# Editing an antibody against a glutaredoxin-like domain

Target, a glutaredoxin-like domain from Microbacteriaceae: MTTLTLIGKPDCHLCDVASEIIDTVIAEMPDAAAENIEIVEASIQEDPALYDLWWEKIPVVLIDGELHAHWRLSADRLRSALEDAVVSDMKETR

Starting antibody Fv, numbered sequentially along each chain: VH: EVQLVQSGGDLVQPGGSLRLSCAVSGFTVSSAYMTWVRQAPGRGLEWVSLILKSGKTNYADSVKGRFTISRDNSKNTLYLQMNSLRVEDTAVYYCARRYRDEELTELADYWGQGTLVTVSS VL: DIQMTQSPSALSASVGDRVTITCQASQDIADFVNWYQQKPGKAPKLLIYDADNLQTGVPSRFSGGGSGTDFTFTISSLQPEDIATYYCHQLMNSPMTFGQGTKVELK

Structure prediction before any mutation:
Amino acid sequence: MTTLTLIGKPDCHLCDVASEIIDTVIAEMPDAAAENIEIVEASIQEDPALYDLWWEKIPVVLIDGELHAHWRLSADRLRSALEDAVVSDMKETR
Amino acid sequence: EVQLVQSGGDLVQPGGSLRLSCAVSGFTVSSAYMTWVRQAPGRGLEWVSLILKSGKTNYADSVKGRFTISRDNSKNTLYLQMNSLRVEDTAVYYCARRYRDEELTELADYWGQGTLVTVSS
Amino acid sequence: DIQMTQSPSALSASVGDRVTITCQASQDIADFVNWYQQKPGKAPKLLIYDADNLQTGVPSRFSGGGSGTDFTFTISSLQPEDIATYYCHQLMNSPMTFGQGTKVELK
């Protein structure tokens, strides 16, 4: 299971853009791959630790807890990273 | 070829309503972020509203609660419904496409020709 | 709200002059700044996106720079057809504010 975490806040245009990119990329992936991805959304307004780490850099996208992107999210780079992460997970699950 | 053809400008009295239209060709209106920008006579550009691909909308504080951005995919048309009009809403209104490229940059790279709304008693 | 303070509000220059316009954001907006040209009676035209990228079809005498809060727009050698008003525009967050504009005139 690959975990994609989007860290943001309400009333954040770049967060809305990132969310739309994530939704589009997941929707374009084969169902088998998409089923291996869990999307977790977190808000810096609800978690002081996330605020201390990320308040200047939202939206933040983590893949399996590792920083993938902040501010700008590339659909092509996200798709490639998710495809690689899902392939690794599927091999381990065998 | 991308084109944005605007209509609906008029002279209206304060408190009145008006709907601006922006007919889109060369792309599907829901496939891009669409925006309204206005310019009062002799003044600078002022951002008015944005609609995302998802349909989420944002407004300038000066128009919030009075203006509604919307689209009709069957007519490939963007709208701005303007209610409770005030003299300070007098402006040329532009619609524009906010295109996202491979770098996910928001480009307002195609603009309508502008339409004049005059609010006067 | 993110305010964009543009200067100067107007300038006069001769053909061939280097023209520089500045824009200051009220908070860090990274490189989320576009520059537009507007001629009288016309819709705005995108020249520079993301602070320093030249839009396709725009002459190379136009350039942009900066990041964070301080941005510049430059015309390396002013031409008669560059007489227009220029605007910076931030796209980091709503409301997507414009600078006040800079009117460029021939001397």

All structures and outcomes here are computed predictions, untested by experiment.

## Candidate 1

Heavy Leu104 in CDR-H3 rests against target Ile21, Leu73 and Ser74; light Leu91 in CDR-L3 grazes target His13 and Leu14. What follows from editing heavy Leu104 to Ile and light Leu91 to Phe?

Result: The pair scores below the starting design. Heavy Ile104 shifts to target Leu14, Val17, Ala18 and Arg72, and light Asn93 loses its hydrogen bonds, a rearrangement that may explain the loss.

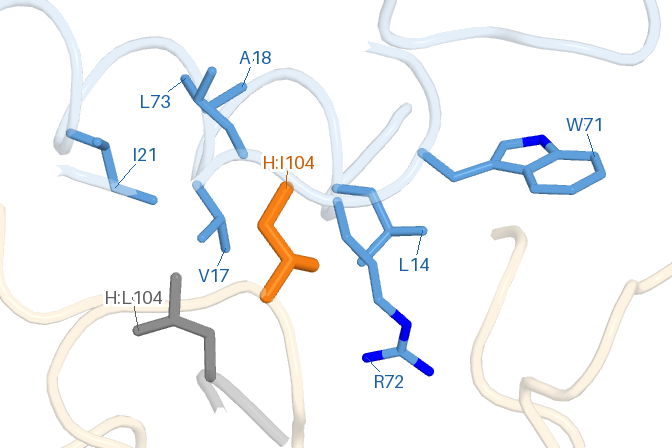
Heavy Leu104 to Ile in the new pose near target Leu14, Val17 and Arg72, with the old side chain overlaid in gray, the new orange and the target blue. In every panel, a dashed line is a polar contact in that particular model; a bond that most other predictions lack is treated as absent in the text.

## Candidate 2

Light Phe32 in CDR-L1 lies against target Leu14, Trp71 and Arg72. What if light Phe32 to Gly accompanies heavy Leu104 to Ile?

Result: A large predicted loss, with no reliable placement of the antibody. Removing the ring probably empties a hydrophobic contact, though neither edit is isolated.

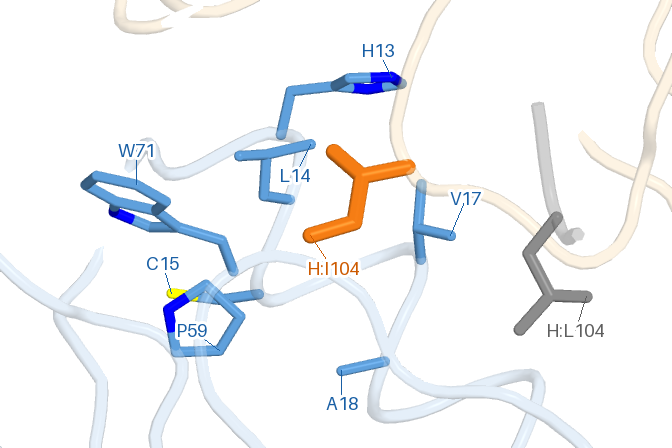
Heavy Leu104 to Ile, overlaid on the earlier pose, near target Leu14, Val17 and Trp71.

## Candidate 3

Heavy Arg98 in CDR-H3 makes no lasting target contact. How does heavy Arg98 to Tyr fare with heavy Leu104 to Gly?

Result: The score is about level, and neither edit is kept. Heavy Gly104 hydrogen-bonds through its backbone to target Arg72, while heavy Tyr98 finds no partner. The leucine side chain appears dispensable here.

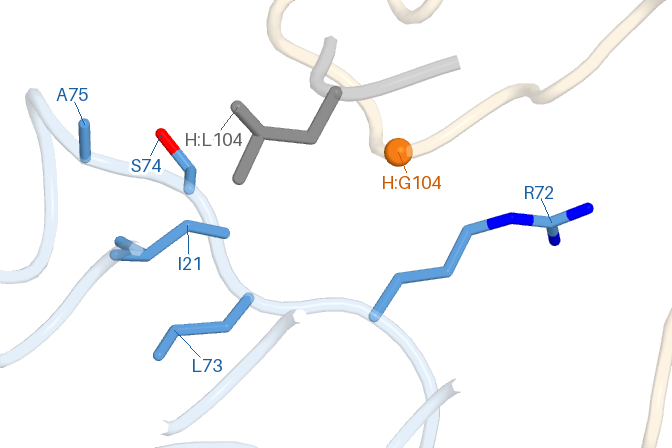
Heavy Leu104 to Gly beside target Ile21, Arg72, Leu73 and Ser74.

## Candidate 4

Target His13 leans on light Met96 in CDR-L3 and brushes heavy Leu50 in CDR-H2. What do heavy Leu50 to Ser and light Met96 to His do?

Result: They are strongly disfavored by the calculation, leaving the pose uncertain. Target His13 may need nonpolar neighbors around its ring.

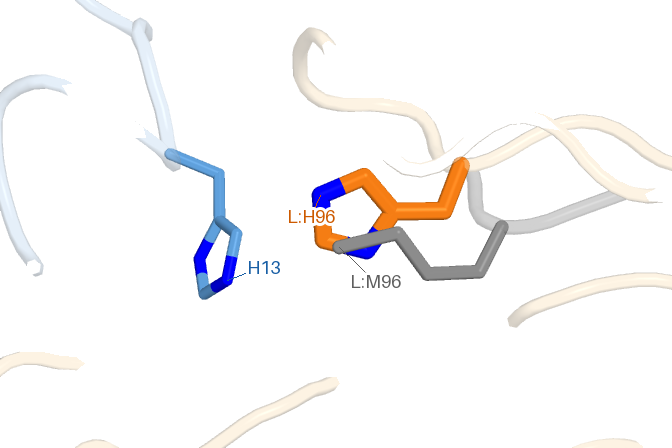
Light Met96 to His beside target His13.

## Candidate 5

Heavy Tyr33 in CDR-H1 touches target Val17 and hydrogen-bonds to target Glu20. What about heavy Tyr33 to Pro?

Result: This is predicted to impair binding severely, and no dependable pose emerges. Beyond removing contacts, proline probably distorts the loop backbone.

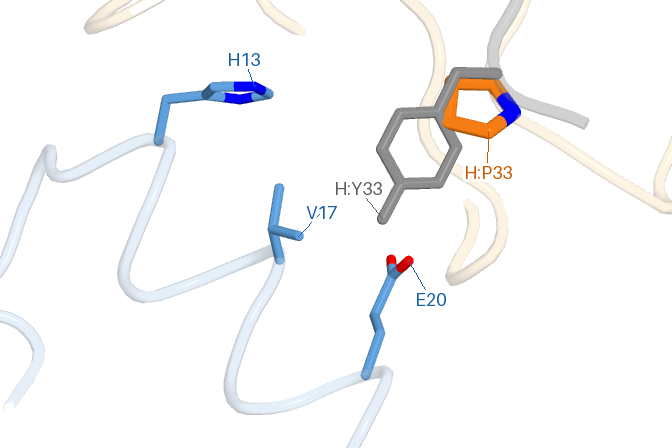
Heavy Tyr33 to Pro, overlaid on the earlier pose, near target His13, Val17 and Glu20.

## Candidate 6

Light Asn93 in CDR-L3 hydrogen-bonds to the backbone of target Asp11 and His13. How does light Asn93 to Phe compare?

Result: A predicted gain, making this the working design. The ring settles against target Lys9 and Cys12, and light Met92 gains backbone hydrogen bonds with target His13 and Leu14. Nonpolar packing and a better-seated loop plausibly outweigh the lost bonds.

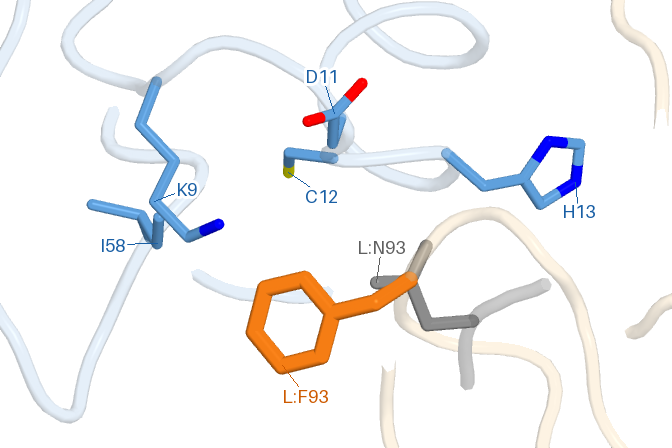
Light Asn93 to Phe near target Lys9, Asp11, Cys12 and His13.

## Candidate 7

Heavy Lys56 in CDR-H2 forms a salt bridge with target Asp16; heavy Glu106 in CDR-H3 hydrogen-bonds to target His13. What happens with heavy Lys56 to Tyr and Glu106 to Ile?

Result: The candidate scores far below the working design and cannot be placed reliably. Neither replacement is charged, so losing one or both polar pairings is the likely cause.

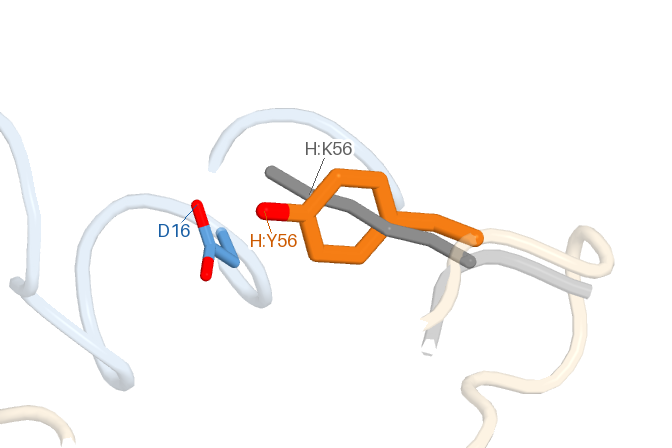
Heavy Lys56 to Tyr beside target Asp16.

## Candidate 8

Light Ala30 in CDR-L1 touches target Trp71, while light Phe93 covers target Lys9 and Cys12. What comes of light Ala30 to Phe and Phe93 to Glu?

Result: A large predicted loss, without a trustworthy pose. Glutamate removes the ring and brings negative charge near target Asp11, while light Phe30 may crowd target Trp71. Either could be responsible.

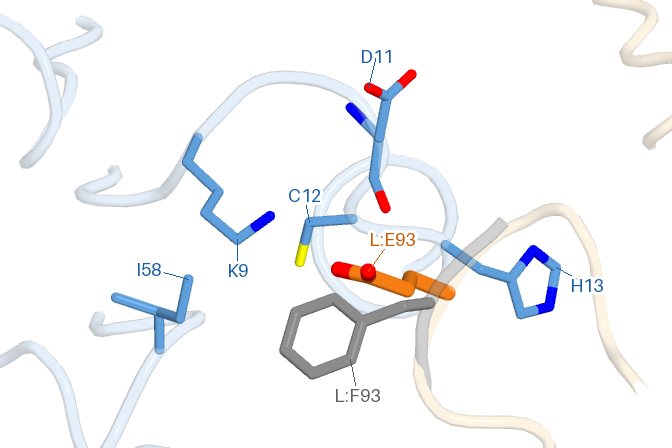
Light Phe93 to Glu, overlaid on the earlier pose, near target Lys9, Asp11 and Cys12.

## Candidate 9

Heavy Tyr33 and the backbone of heavy Lys53 in CDR-H2 both hydrogen-bond to target Glu20. How do heavy Tyr33 to Leu and Lys53 to Glu fare?

Result: The prediction is essentially unchanged, so the working design stays. Heavy Leu33 only skims target His13 and Val17, and heavy Glu53 sits near the similarly charged target Glu20. These contacts do not explain the tolerance.

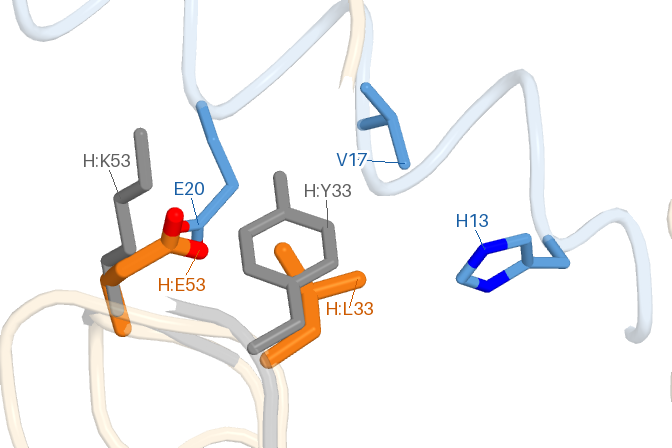
Heavy Tyr33 to Leu and Lys53 to Glu near target His13, Val17 and Glu20.

## Candidate 10

Light Ser94 in CDR-L3 shares a backbone hydrogen bond with target Asp11. What does light Ser94 to Glu do?

Result: It is predicted to impair binding. The bond survives, but the new carboxylate lies near target Asp11 and Asp16, suggesting charge repulsion.

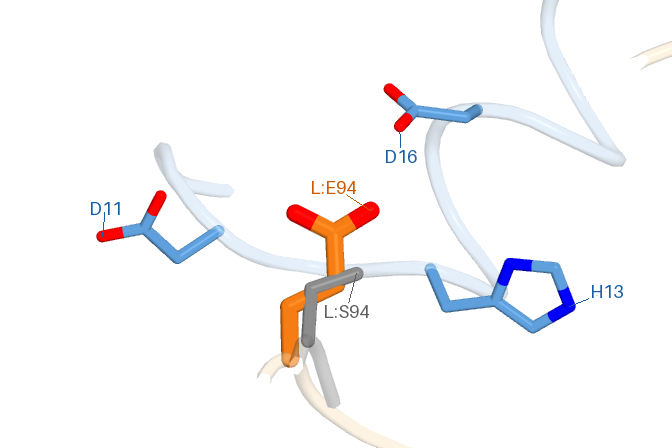
Light Ser94 to Glu near target Asp11, His13 and Asp16.

## Candidate 11

Heavy Tyr33 contacts target Val17 and Glu20. What if heavy Tyr33 to Phe, removing the hydroxyl, joins light Ser94 to Glu?

Result: The pair scores below the working design. Heavy Phe33 touches target His13, Val17 and Glu20 but loses the hydrogen bond. Light Glu94, already disfavored alone, again faces the target's acids and could account for the loss.

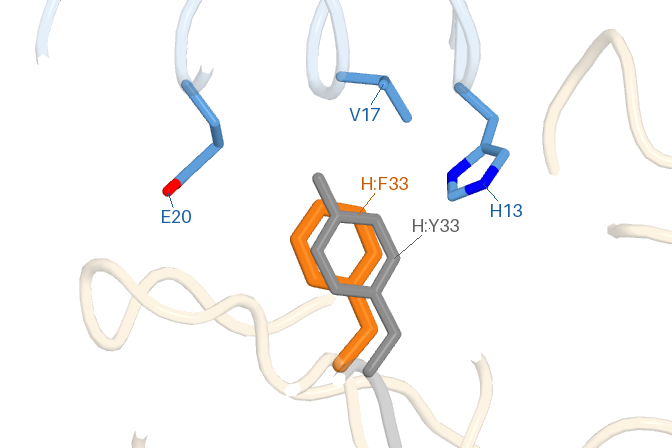
Heavy Tyr33 to Phe near target His13, Val17 and Glu20.

## Candidate 12

In CDR-H2, heavy Leu52 touches target Asp16 and Glu20, and heavy Ser54 hydrogen-bonds to that glutamate. What follows from heavy Leu52 to Phe and Ser54 to Arg?

Result: The pair is favored by the calculation and carried forward. Heavy Phe52 spans target His13, Asp16, Val17 and Glu20; heavy Arg54 reaches target Glu20 and Asp23; heavy Asn58 gains a hydrogen bond to target Asp16. Broader packing and positive charge may both suit this acidic helix.

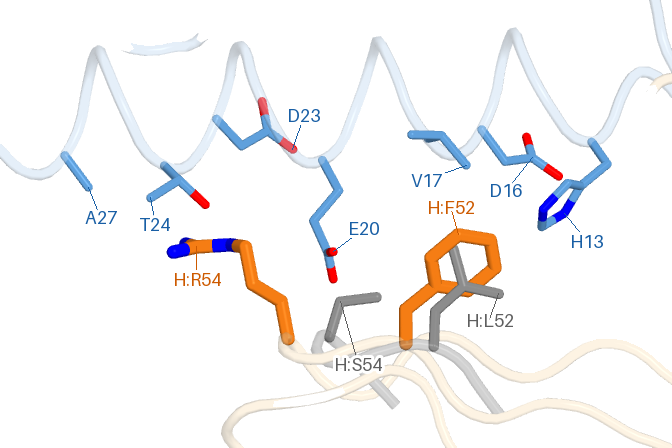
Heavy Leu52 to Phe and Ser54 to Arg along target His13, Asp16, Val17, Glu20 and Asp23.

## Candidate 13

Heavy Glu103 in CDR-H3 hydrogen-bonds to target Ser74, and light Met92 rests on target Leu14. How do heavy Glu103 to Lys and light Met92 to Thr compare?

Result: They score far below the working design. Light Thr92 keeps the packing and backbone bonds, whereas heavy Lys103 loses contact. The charge reversal may be responsible, but it is not tested alone.

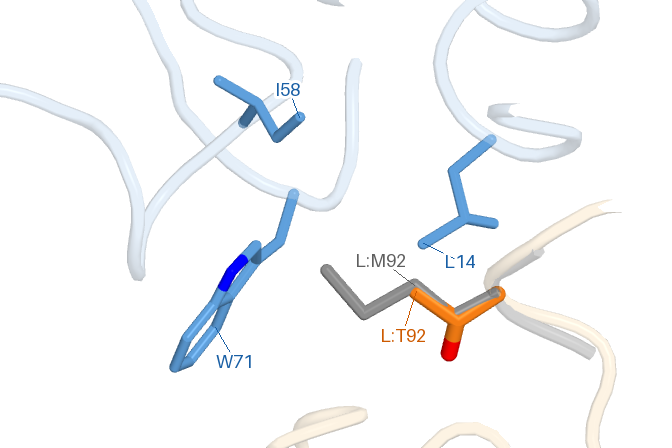
Light Met92 to Thr near target Leu14, Ile58 and Trp71.

## Candidate 14

Heavy Leu50 grazes target His13, and light Met92 shares backbone bonds with target His13 and Leu14. What about heavy Leu50 to Ser with light Met92 to Phe?

Result: A large predicted loss. Light Phe92 touches target Leu14 and Trp71 but loses those bonds, heavy Ser50 lacks stable contact, and heavy Tyr33 releases target Glu20. Either edit could unseat the antibody.

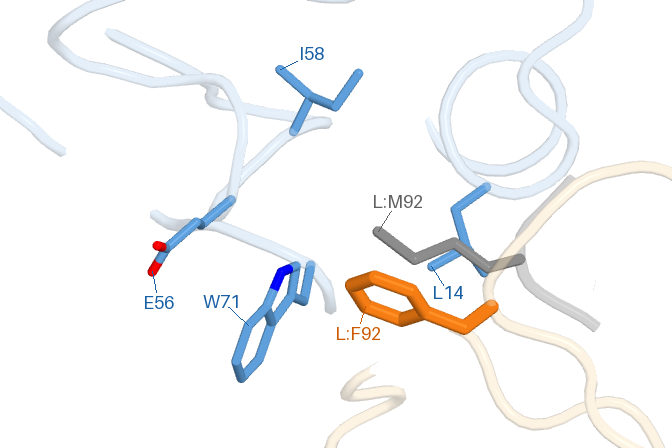
Light Met92 to Phe near target Leu14, Glu56 and Trp71.

## Candidate 15

Heavy Lys53 meets target Glu20 through packing and a backbone hydrogen bond; heavy Thr105 in CDR-H3 has no persistent target contact. What do heavy Lys53 to Leu and Thr105 to Ala do?

Result: They are predicted to improve binding and join the working design. Heavy Leu53 keeps the same interactions and heavy Ala105 adds none, so the contacts leave the gain unexplained.

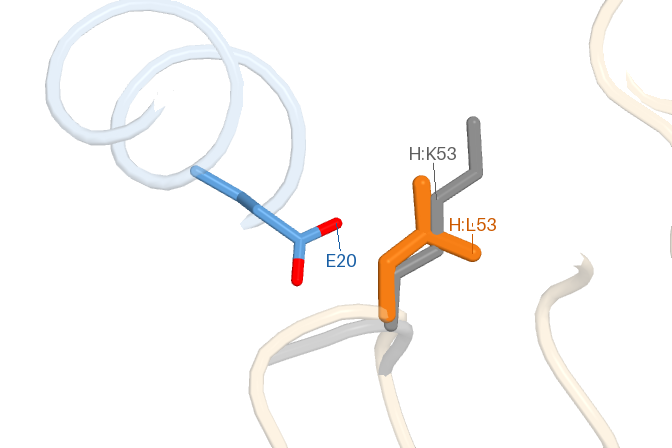
Heavy Lys53 to Leu beside target Glu20.

## Candidate 16

Light Asp31 lightly contacts target Arg72, while light Phe32 covers target Leu14, Trp71 and Arg72. What happens with light Asp31 to Ser and Phe32 to Glu?

Result: The calculation disfavors the pair. Light Ser31 still grazes target Arg72, and light Glu32 forms a salt bridge with it but leaves target Trp71. The charge pair apparently cannot replace aromatic packing.

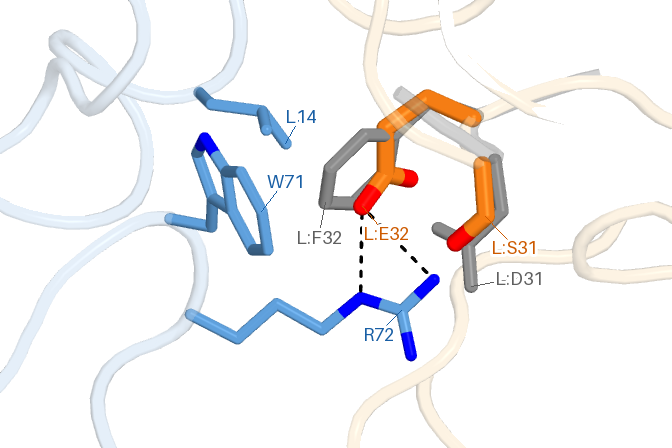
Light Asp31 to Ser and Phe32 to Glu near target Leu14, Trp71 and Arg72.

## Candidate 17

Light Leu91 skims target His13 and Leu14, where light Met92 makes its backbone bonds. How do light Leu91 to Tyr and Met92 to Lys fare?

Result: They score above the working design and are kept. Light Tyr91 presses against target Leu14. Light Lys92 preserves the backbone bonds and adds a hydrogen bond to the backbone of target Glu56. Lysine may mimic methionine's slender shape while adding a donor, though either edit could supply the gain.

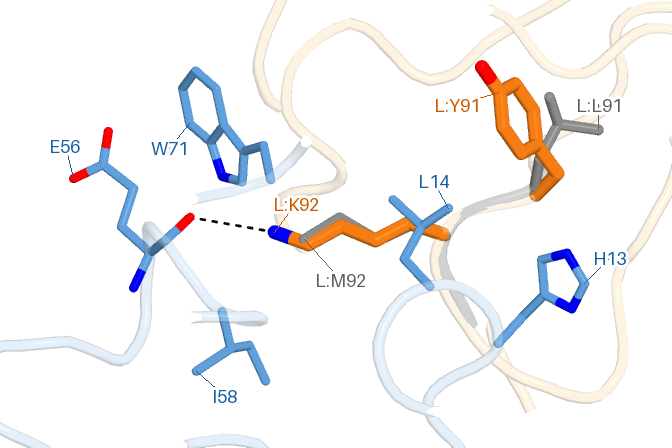
Light Leu91 to Tyr and Met92 to Lys near target His13, Leu14 and Glu56.

## Candidate 18

Heavy Arg98 has no regular target partner, and light Tyr91 touches target Leu14. What comes of heavy Arg98 to Tyr and light Tyr91 to Phe?

Result: A predicted loss. Heavy Tyr98 brushes target His13, light Phe91 contacts target His13 and Leu14, and light Asp28 leaves target Trp55. The missing hydroxyl may matter, but the contacts give no clear cause.

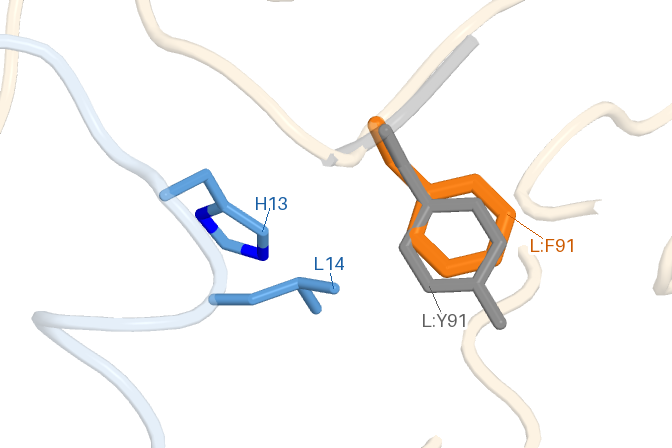
Light Tyr91 to Phe beside target His13 and Leu14.

## The final design

Candidate 17 is the overall best, scoring far above the start. It carries heavy Leu52 to Phe, Lys53 to Leu, Ser54 to Arg and Thr105 to Ala, with light Leu91 to Tyr, Met92 to Lys and Asn93 to Phe.

Final sequence: VH: EVQLVQSGGDLVQPGGSLRLSCAVSGFTVSSAYMTWVRQAPGRGLEWVSLIFLRGKTNYADSVKGRFTISRDNSKNTLYLQMNSLRVEDTAVYYCARRYRDEELAELADYWGQGTLVTVSS VL: DIQMTQSPSALSASVGDRVTITCQASQDIADFVNWYQQKPGKAPKLLIYDADNLQTGVPSRFSGGGSGTDFTFTISSLQPEDIATYYCHQYKFSPMTFGQGTKVELK

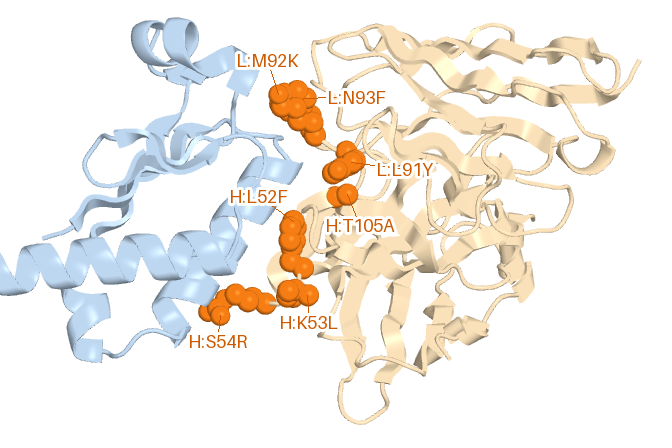
The final complex, with the target pale blue, the antibody pale orange and the changed side chains as orange spheres.

## What this target wants

The predictions favor aromatic rings at light 93 against target Lys9 and Cys12, light 32 against target Leu14 and Trp71, light 91 (as tyrosine) against target Leu14, and heavy 52 along the helix. Only the gain at light 93 is isolated; the others rest on paired edits.

They also favor complementary polar partners: heavy Arg54 and Lys56 by the acidic helix, light Asp31 and Asp50 by target Arg72, and heavy Glu106 by target His13. Light 92 appears to suit a long, flexible side chain that preserves its backbone bonds.

The calculation disfavors proline at heavy 33 and glutamate at light 94. Paired edits also caution against removing the rings at light 32 or 93, reversing the charge at heavy 103, or making heavy Leu50 and light Met96 polar.